Designing a nanobody against a YheU family protein

The nanobody covers a largely hydrophobic surface of its target, a YheU family protein from Cellvibrionaceae. This surface takes in the N-terminal segment, neighbouring helical residues, and a region of strand and loop bearing two phenylalanines and a glutamate. Every structure and every effect on binding described here comes from computation, not experiment.

Target sequence: MIIPYEQLSSDALQGLIEEFITRDGTDYGVEEVSLATKVEQVKKLLKRREVVVVFDFSTESASLLTRHDAELIAQNNTAD

Starting nanobody: QVKLQESGGGLVQPGGSLRLSCASSVPLSSFFLMGWYRQAPGKQRELVAGIFKDGLTHYADSVKGRFTISRDDAKNTVFLQMNSLTTEDTAVYYCNALRFRGATLDKYWGQGTQVTVSS

Co-folded model of the target and the binder:
């Protein structure tokens, strides 16, 4: 389920952003760009709705996903 | 420490109504999500309804249109209004609350309250 990122506290949102960067950043995007710069980039993506907060009731967990991945998951969980 | 206390369960006839309450020892604004799960004998615990900090609600398909979740922040209490009850609604109902600690969600549960729908 996609939820508005605005309802998260700044501390919770920061934690989710850093988790998202760590999940992606073990590959190409970490080597020359600071964590603080990557955090600001993700904040821009959140404002543009290109990254979204997704809550999963079955695991009771929240994470950031790209809008594409979130929509793909929603399609798989929804009957026609 | 966070404590959740359910009340309002009981025995009711099919077609009847009950209202469950979950009182929190801390302000509801500290939670990202509060809700109700239920577990019938021999079944897995399942989501019934949830209410987010901003008031957005979510319901399991089996209860949509019959159950209503609400919150009263001044009373630190979440409610579940259950209408048009059937025997399939018989279960222990648990209050649940989630609070962020960094990226992790801390989970809190009440002790449960029995709802029995029987003729």

Numbering runs sequentially along each chain and follows no antibody scheme. Swaps are always in the binder, and each mutant is made from the incumbent, the best design so far.

Binder L56, in CDR2, rests against target M1. Does L56I reduce the binder's affinity for the target?

Prediction: No, it leaves it about as is, and the swap is not kept. I56 only grazes target M1 and P4, which suggests that the exact fit of leucine on M1 matters little.

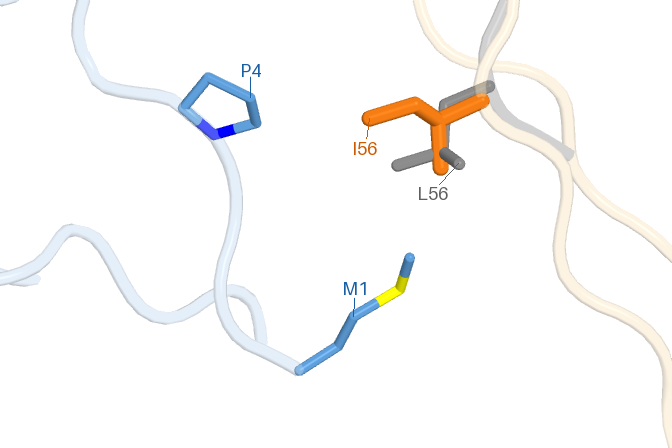
L56I beside target M1 and P4, with the old side chain gray, the new one orange and target residues blue. The close-ups each come from a single predicted structure, whose polar contacts are dashed; the discussion ignores those that don't recur across predictions.

In CDR2, binder F52 packs against target M1, I3, F55 and F57, and binder D54 hydrogen-bonds to target Q7. In CDR3, binder L98 lies on target F55 and E60. Would F52W, D54T and L98F together disrupt binding?

Prediction: Yes, binding is impaired, and the incumbent stays. The mutant cannot be placed reliably on the target. Two enlarged side chains may crowd target F55, but no single swap can be blamed.

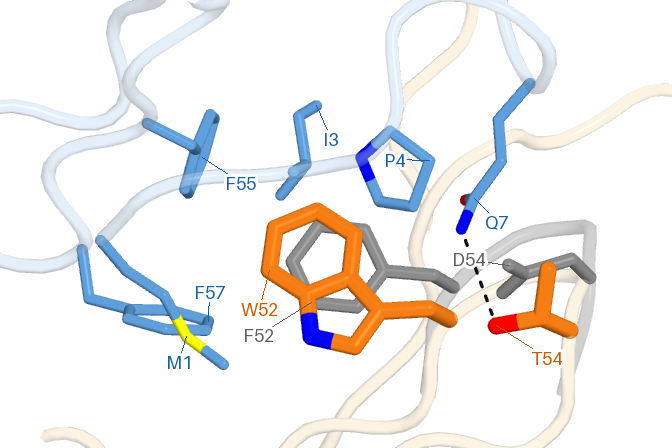
F52W and D54T with target M1, I3, Q7, F55 and F57.

Binder G102, in CDR3, lightly brushes target D11, A12 and G15. How does the G102S mutant compare with the incumbent?

Prediction: It probably matches the incumbent, so glycine stays. Serine makes only glancing contact with target A12 and G15, and its hydroxyl appears to find no useful partner.

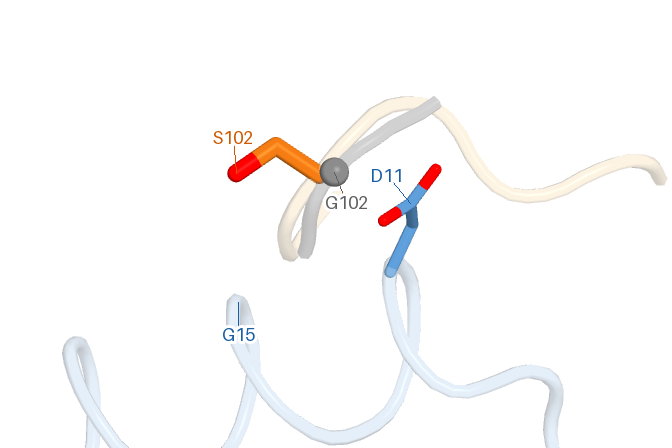
G102S near target D11 and G15.

Binder L105, in CDR3, sits against the target's strand residues F55 and S61. How is the thermodynamic favourability of binding affected by L105V?

Prediction: It goes down, and leucine is retained. The model settles on no trustworthy binding arrangement. Valine is shorter and branches nearer the backbone, so it may fail to reach the surface that leucine covers.

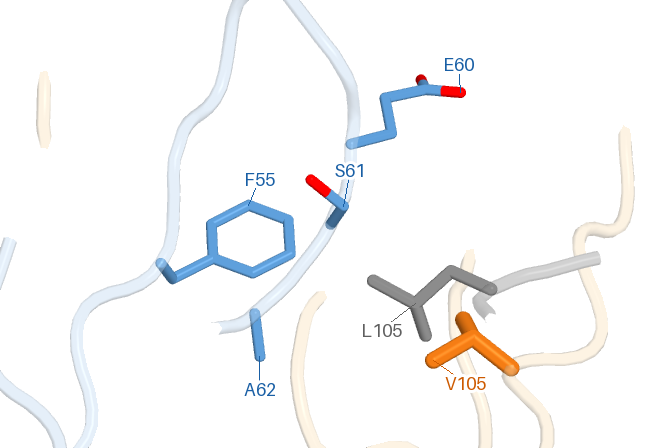
L105V with target F55, E60, S61 and A62.

Binder H58, in CDR2, contacts target M1 and F57. Does H58K reduce affinity?

Prediction: No, affinity is about the same, and histidine stays. Lysine keeps the contact with target F57 but loses M1. Its long hydrocarbon stem may be an adequate substitute for the ring.

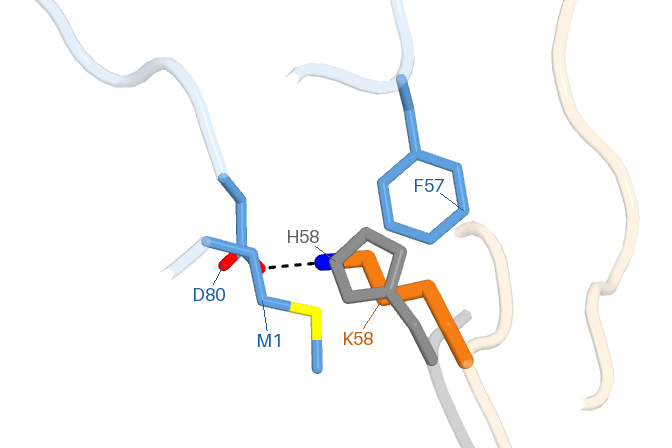
H58K with target M1, F57 and D80.

Binder L33, in CDR1, nestles against target F55 and F57. Would L33V disrupt binding to the target?

Prediction: No, it enhances binding, and this mutant becomes the incumbent. Valine touches the same two rings, so the contacts alone do not explain the gain. A more compact hydrophobic side chain may fit beside them with less strain.

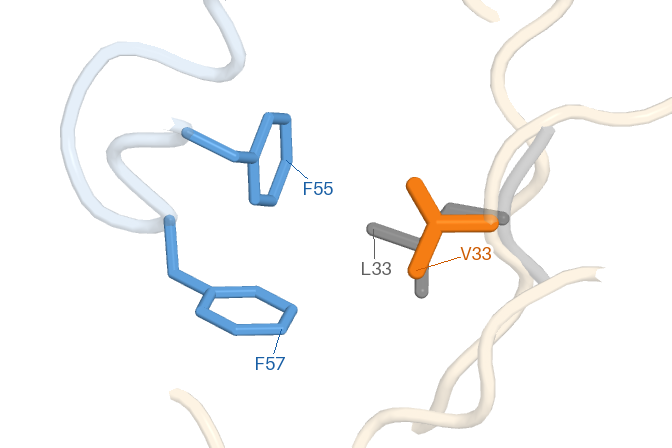
L33V beside target F55 and F57.

In the new incumbent, binder L56 only skims target M1 and I3. How does L56I fare on this background?

Prediction: It probably matches the incumbent and is set aside. Isoleucine now packs against target P4, but this hydrophobic contact apparently adds little by itself.

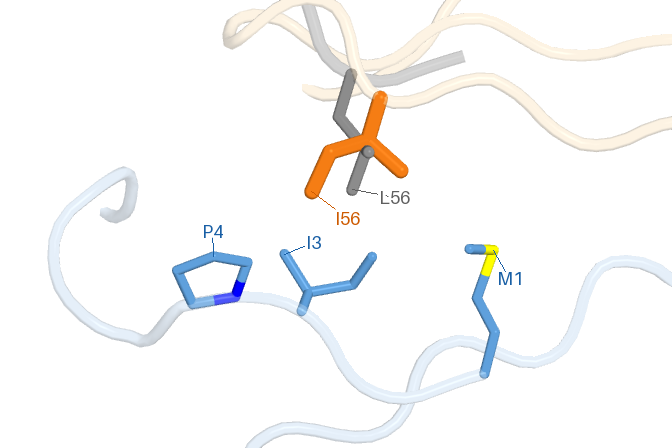
L56I with target M1, I3 and P4.

Binder A103, in CDR3, lies against G15 in a target helix. How is the favourability of binding affected by A103L?

Prediction: It goes down, so alanine stays. Leucine still meets target G15, but binder F100 loses target L16 and A62, and binder L105 loses target F55. A glycine lets a partner approach a helix closely, and extra bulk here probably pushes CDR3 away from its other contacts.

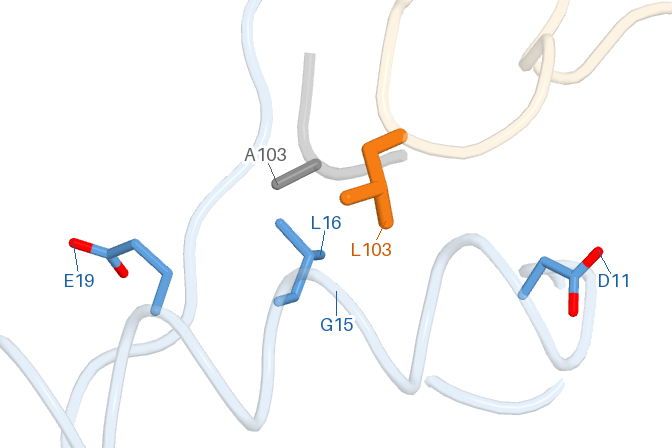
A103L with target D11, G15, L16 and E19.

Binder L98 covers target F55 and E60, binder F100 lies among target L8, A12, L16 and A62, and binder G102 just reaches target A12. Does combining L98G, F100W and G102A reduce affinity?

Prediction: Yes, it reduces it, and the swaps are dropped. Binder W100 and A102 keep their predecessors' partners, while G98 has no lasting contact. Binder Y37 gains packing and R45 a salt bridge with target E60, but binder K107 loses its hydrogen bond to the backbone of target T59. Losing the leucine's packing is a plausible cause, though it is not tested alone.

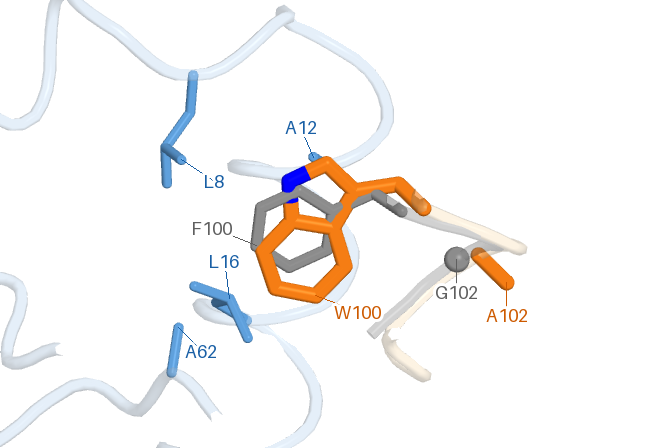
F100W and G102A with target L8, A12, L16 and A62.

Binder L56 still has only marginal contact with target M1 and I3. Would L56F disrupt binding?

Prediction: No, binding looks undisturbed, and the incumbent stands. The ring rests on target M1. With leucine, isoleucine and phenylalanine performing alike, this position seems tolerant of different hydrophobic shapes.

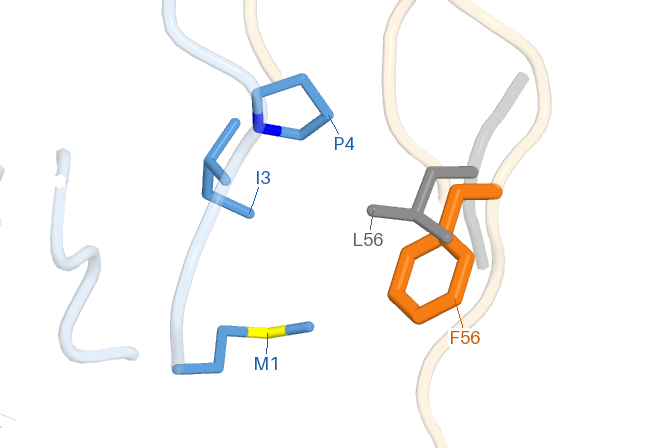
L56F with target M1, I3 and P4.

Binder F32, in CDR1, packs against target I3, Q7, L8 and F55. Binder D54 touches target Q7, and binder L105 touches target F55 and S61. How does a mutant with F32I, D54Y and L105Y compare with the incumbent?

Prediction: It probably underperforms the incumbent and is discarded. Its placement is too uncertain for contacts to be read. Removing one ring and adding another near target F55 could spoil the fit, but the three effects cannot be separated.

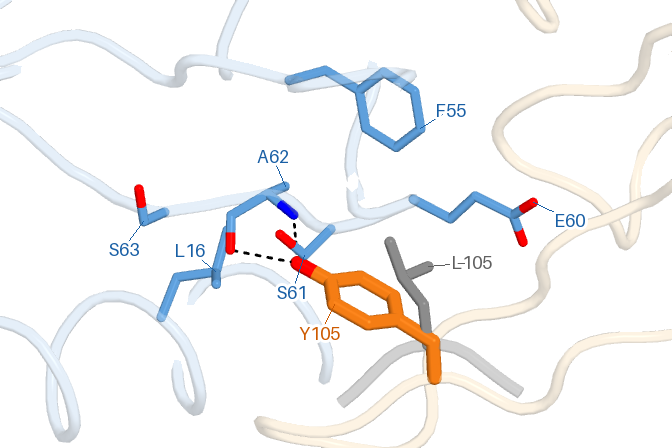
L105Y with target L16, F55, E60, S61 and A62.

Binder L56 skims target M1 and I3. In CDR3, binder N96 hydrogen-bonds to target E60, while binder K107 leans on that glutamate and hydrogen-bonds to the backbone of target T59. How is the favourability of binding affected by L56I, N96E and K107P together?

Prediction: It goes up, and all three swaps enter the incumbent. Binder I56 packs against target P4, P107 scarcely reaches target E60, and E96 puts a negative charge near that same glutamate. Binder Y37 also loses its hydrogen bond to the backbone of target F57. These mostly unpromising contacts do not explain the gain. L56I alone is neutral, which points to the other swaps or to the combination.

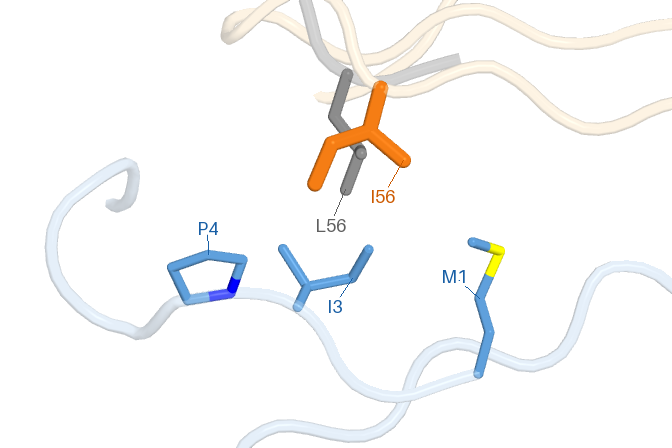
L56I near target M1, I3 and P4.

Binder P107 makes only faint contact with target E60. Does P107A reduce affinity?

Prediction: No, it leaves it essentially as is, and proline stays. Alanine touches target E60 just as faintly, so proline's rigid ring seems unnecessary here.

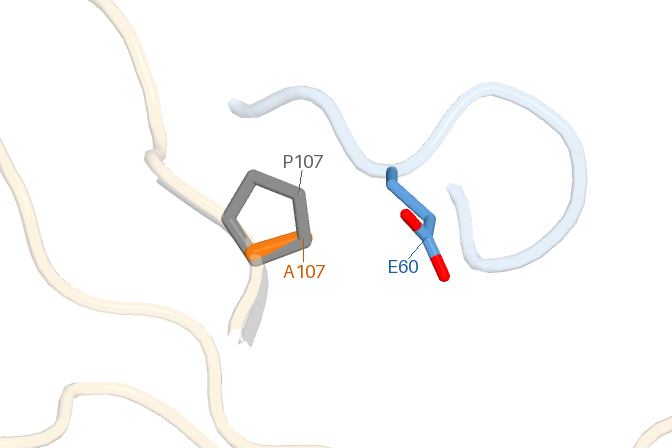
P107A beside target E60.

Binder F32 contacts target I3, Q7, L8 and F55, binder V33 contacts target F55 and F57, and binder L105 contacts target F55 and S61. Would F32Y, V33T and L105R together disrupt binding?

Prediction: Yes, binding is severely disrupted, and none is kept. No dependable model of the complex emerges. The swaps bring two hydroxyls and a charge to positions around target F55. Burying polar groups without partners is costly, which may explain the loss, although each swap's share is unknown.

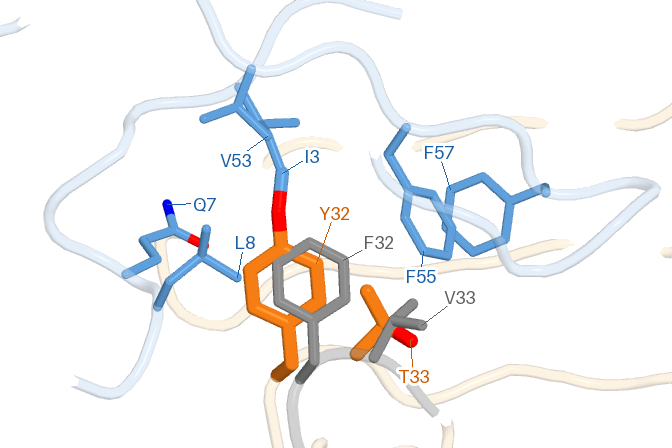
F32Y and V33T with target I3, Q7, L8, F55 and F57.

Binder V33 sits against target F55 and F57, binder D54 touches and hydrogen-bonds to target Q7, and binder D106 in CDR3 has no consistent target contact. How does a mutant with V33L, D54L and D106E measure up?

Prediction: It probably underperforms the incumbent, which stays. Binder L33 meets the same rings, L54 packs against target E6 and Q7 with a backbone hydrogen bond to the latter, and E106 remains unengaged. Binder F32 loses target Q7. Undoing the favourable L33V swap is a likely contributor, though the other two may also matter.

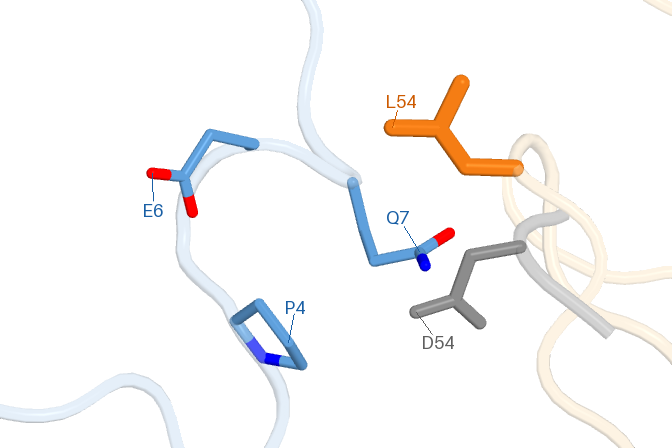
D54L with target P4, E6 and Q7.

Binder D54 holds target Q7 through both packing and a hydrogen bond. How is the thermodynamic favourability of binding affected by D54E?

Prediction: It goes up, and the mutant becomes the incumbent. Glutamate only brushes target Q7, and binder F32 loses its contact with that residue, so the contacts do not account for the gain. The longer side chain might keep its charge better exposed to water.

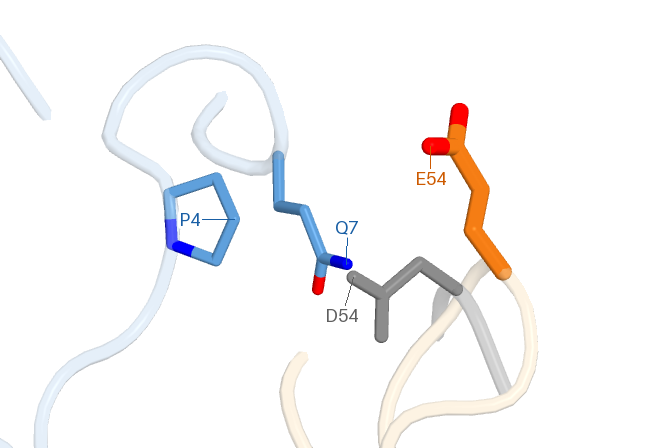
D54E beside target P4 and Q7.

Binder F32 packs against target I3, L8 and F55. In CDR2, the backbone of binder K53 hydrogen-bonds to target Q7, and binder H58 lies on target M1 and F57. Does combining F32V, K53Q and H58L reduce affinity?

Prediction: Yes, it reduces it greatly, and the incumbent stands. The mutant has no well-defined position on the target. Replacing the large ring at binder position 32 with valine may leave a cavity, but the other swaps could share the blame.

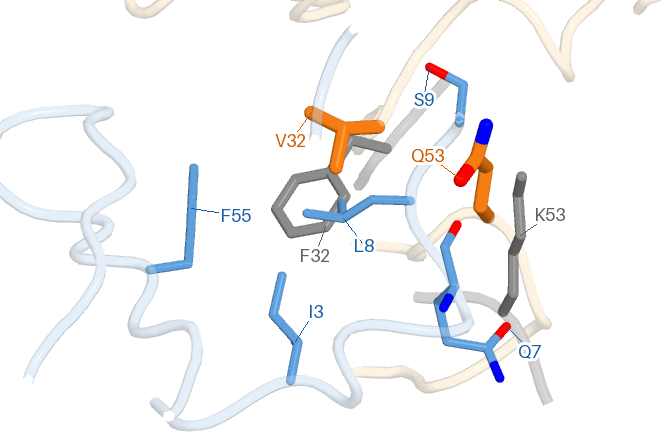
F32V and K53Q with target I3, Q7, L8 and F55.

The best design overall carries L33V, D54E, L56I, N96E and K107P. It is predicted to bind far better than the starting nanobody, with moderate confidence in the modelled interface.

Final nanobody: QVKLQESGGGLVQPGGSLRLSCASSVPLSSFFVMGWYRQAPGKQRELVAGIFKEGITHYADSVKGRFTISRDDAKNTVFLQMNSLTTEDTAVYYCEALRFRGATLDPYWGQGTQVTVSS

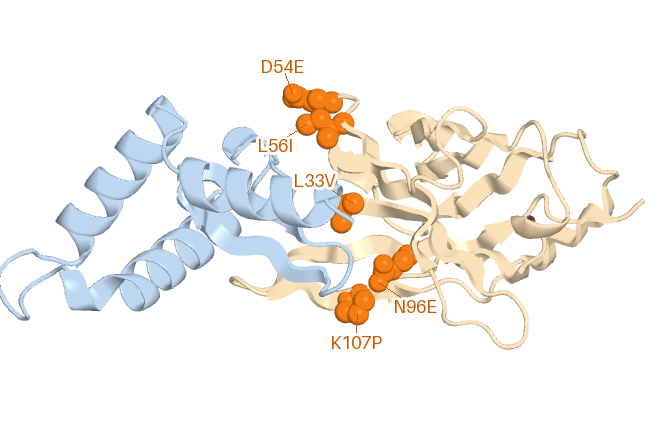
The final complex, with the target pale blue, the binder pale orange and side chains that differ from the start as orange spheres.

The predictions favour a closely fitted hydrophobic cover over target F55, F57 and the N-terminal segment. Binder F32, V33, F52, L98 and L105 surround target F55, while binder L47 and H58 help cover target F57. Binder F100 and A103 extend the interface onto the helical surface. Single swaps support valine over leucine at binder position 33, leucine over valine at 105, and a small alanine at 103. The case for keeping F32, F52, L98 and F100 rests on their contacts and on combined swaps, so it is less direct.

Binder positions 56, 58, 102 and 107 tolerate the single swaps tried. The predictions prefer glutamate to aspartate at 54, and support E96 and P107 only as a set with I56. They do not require every starting hydrogen bond to survive. They argue against adding bulk opposite target G15, shortening binder L105, and combining swaps that resize the side chains around target F55 or make them polar.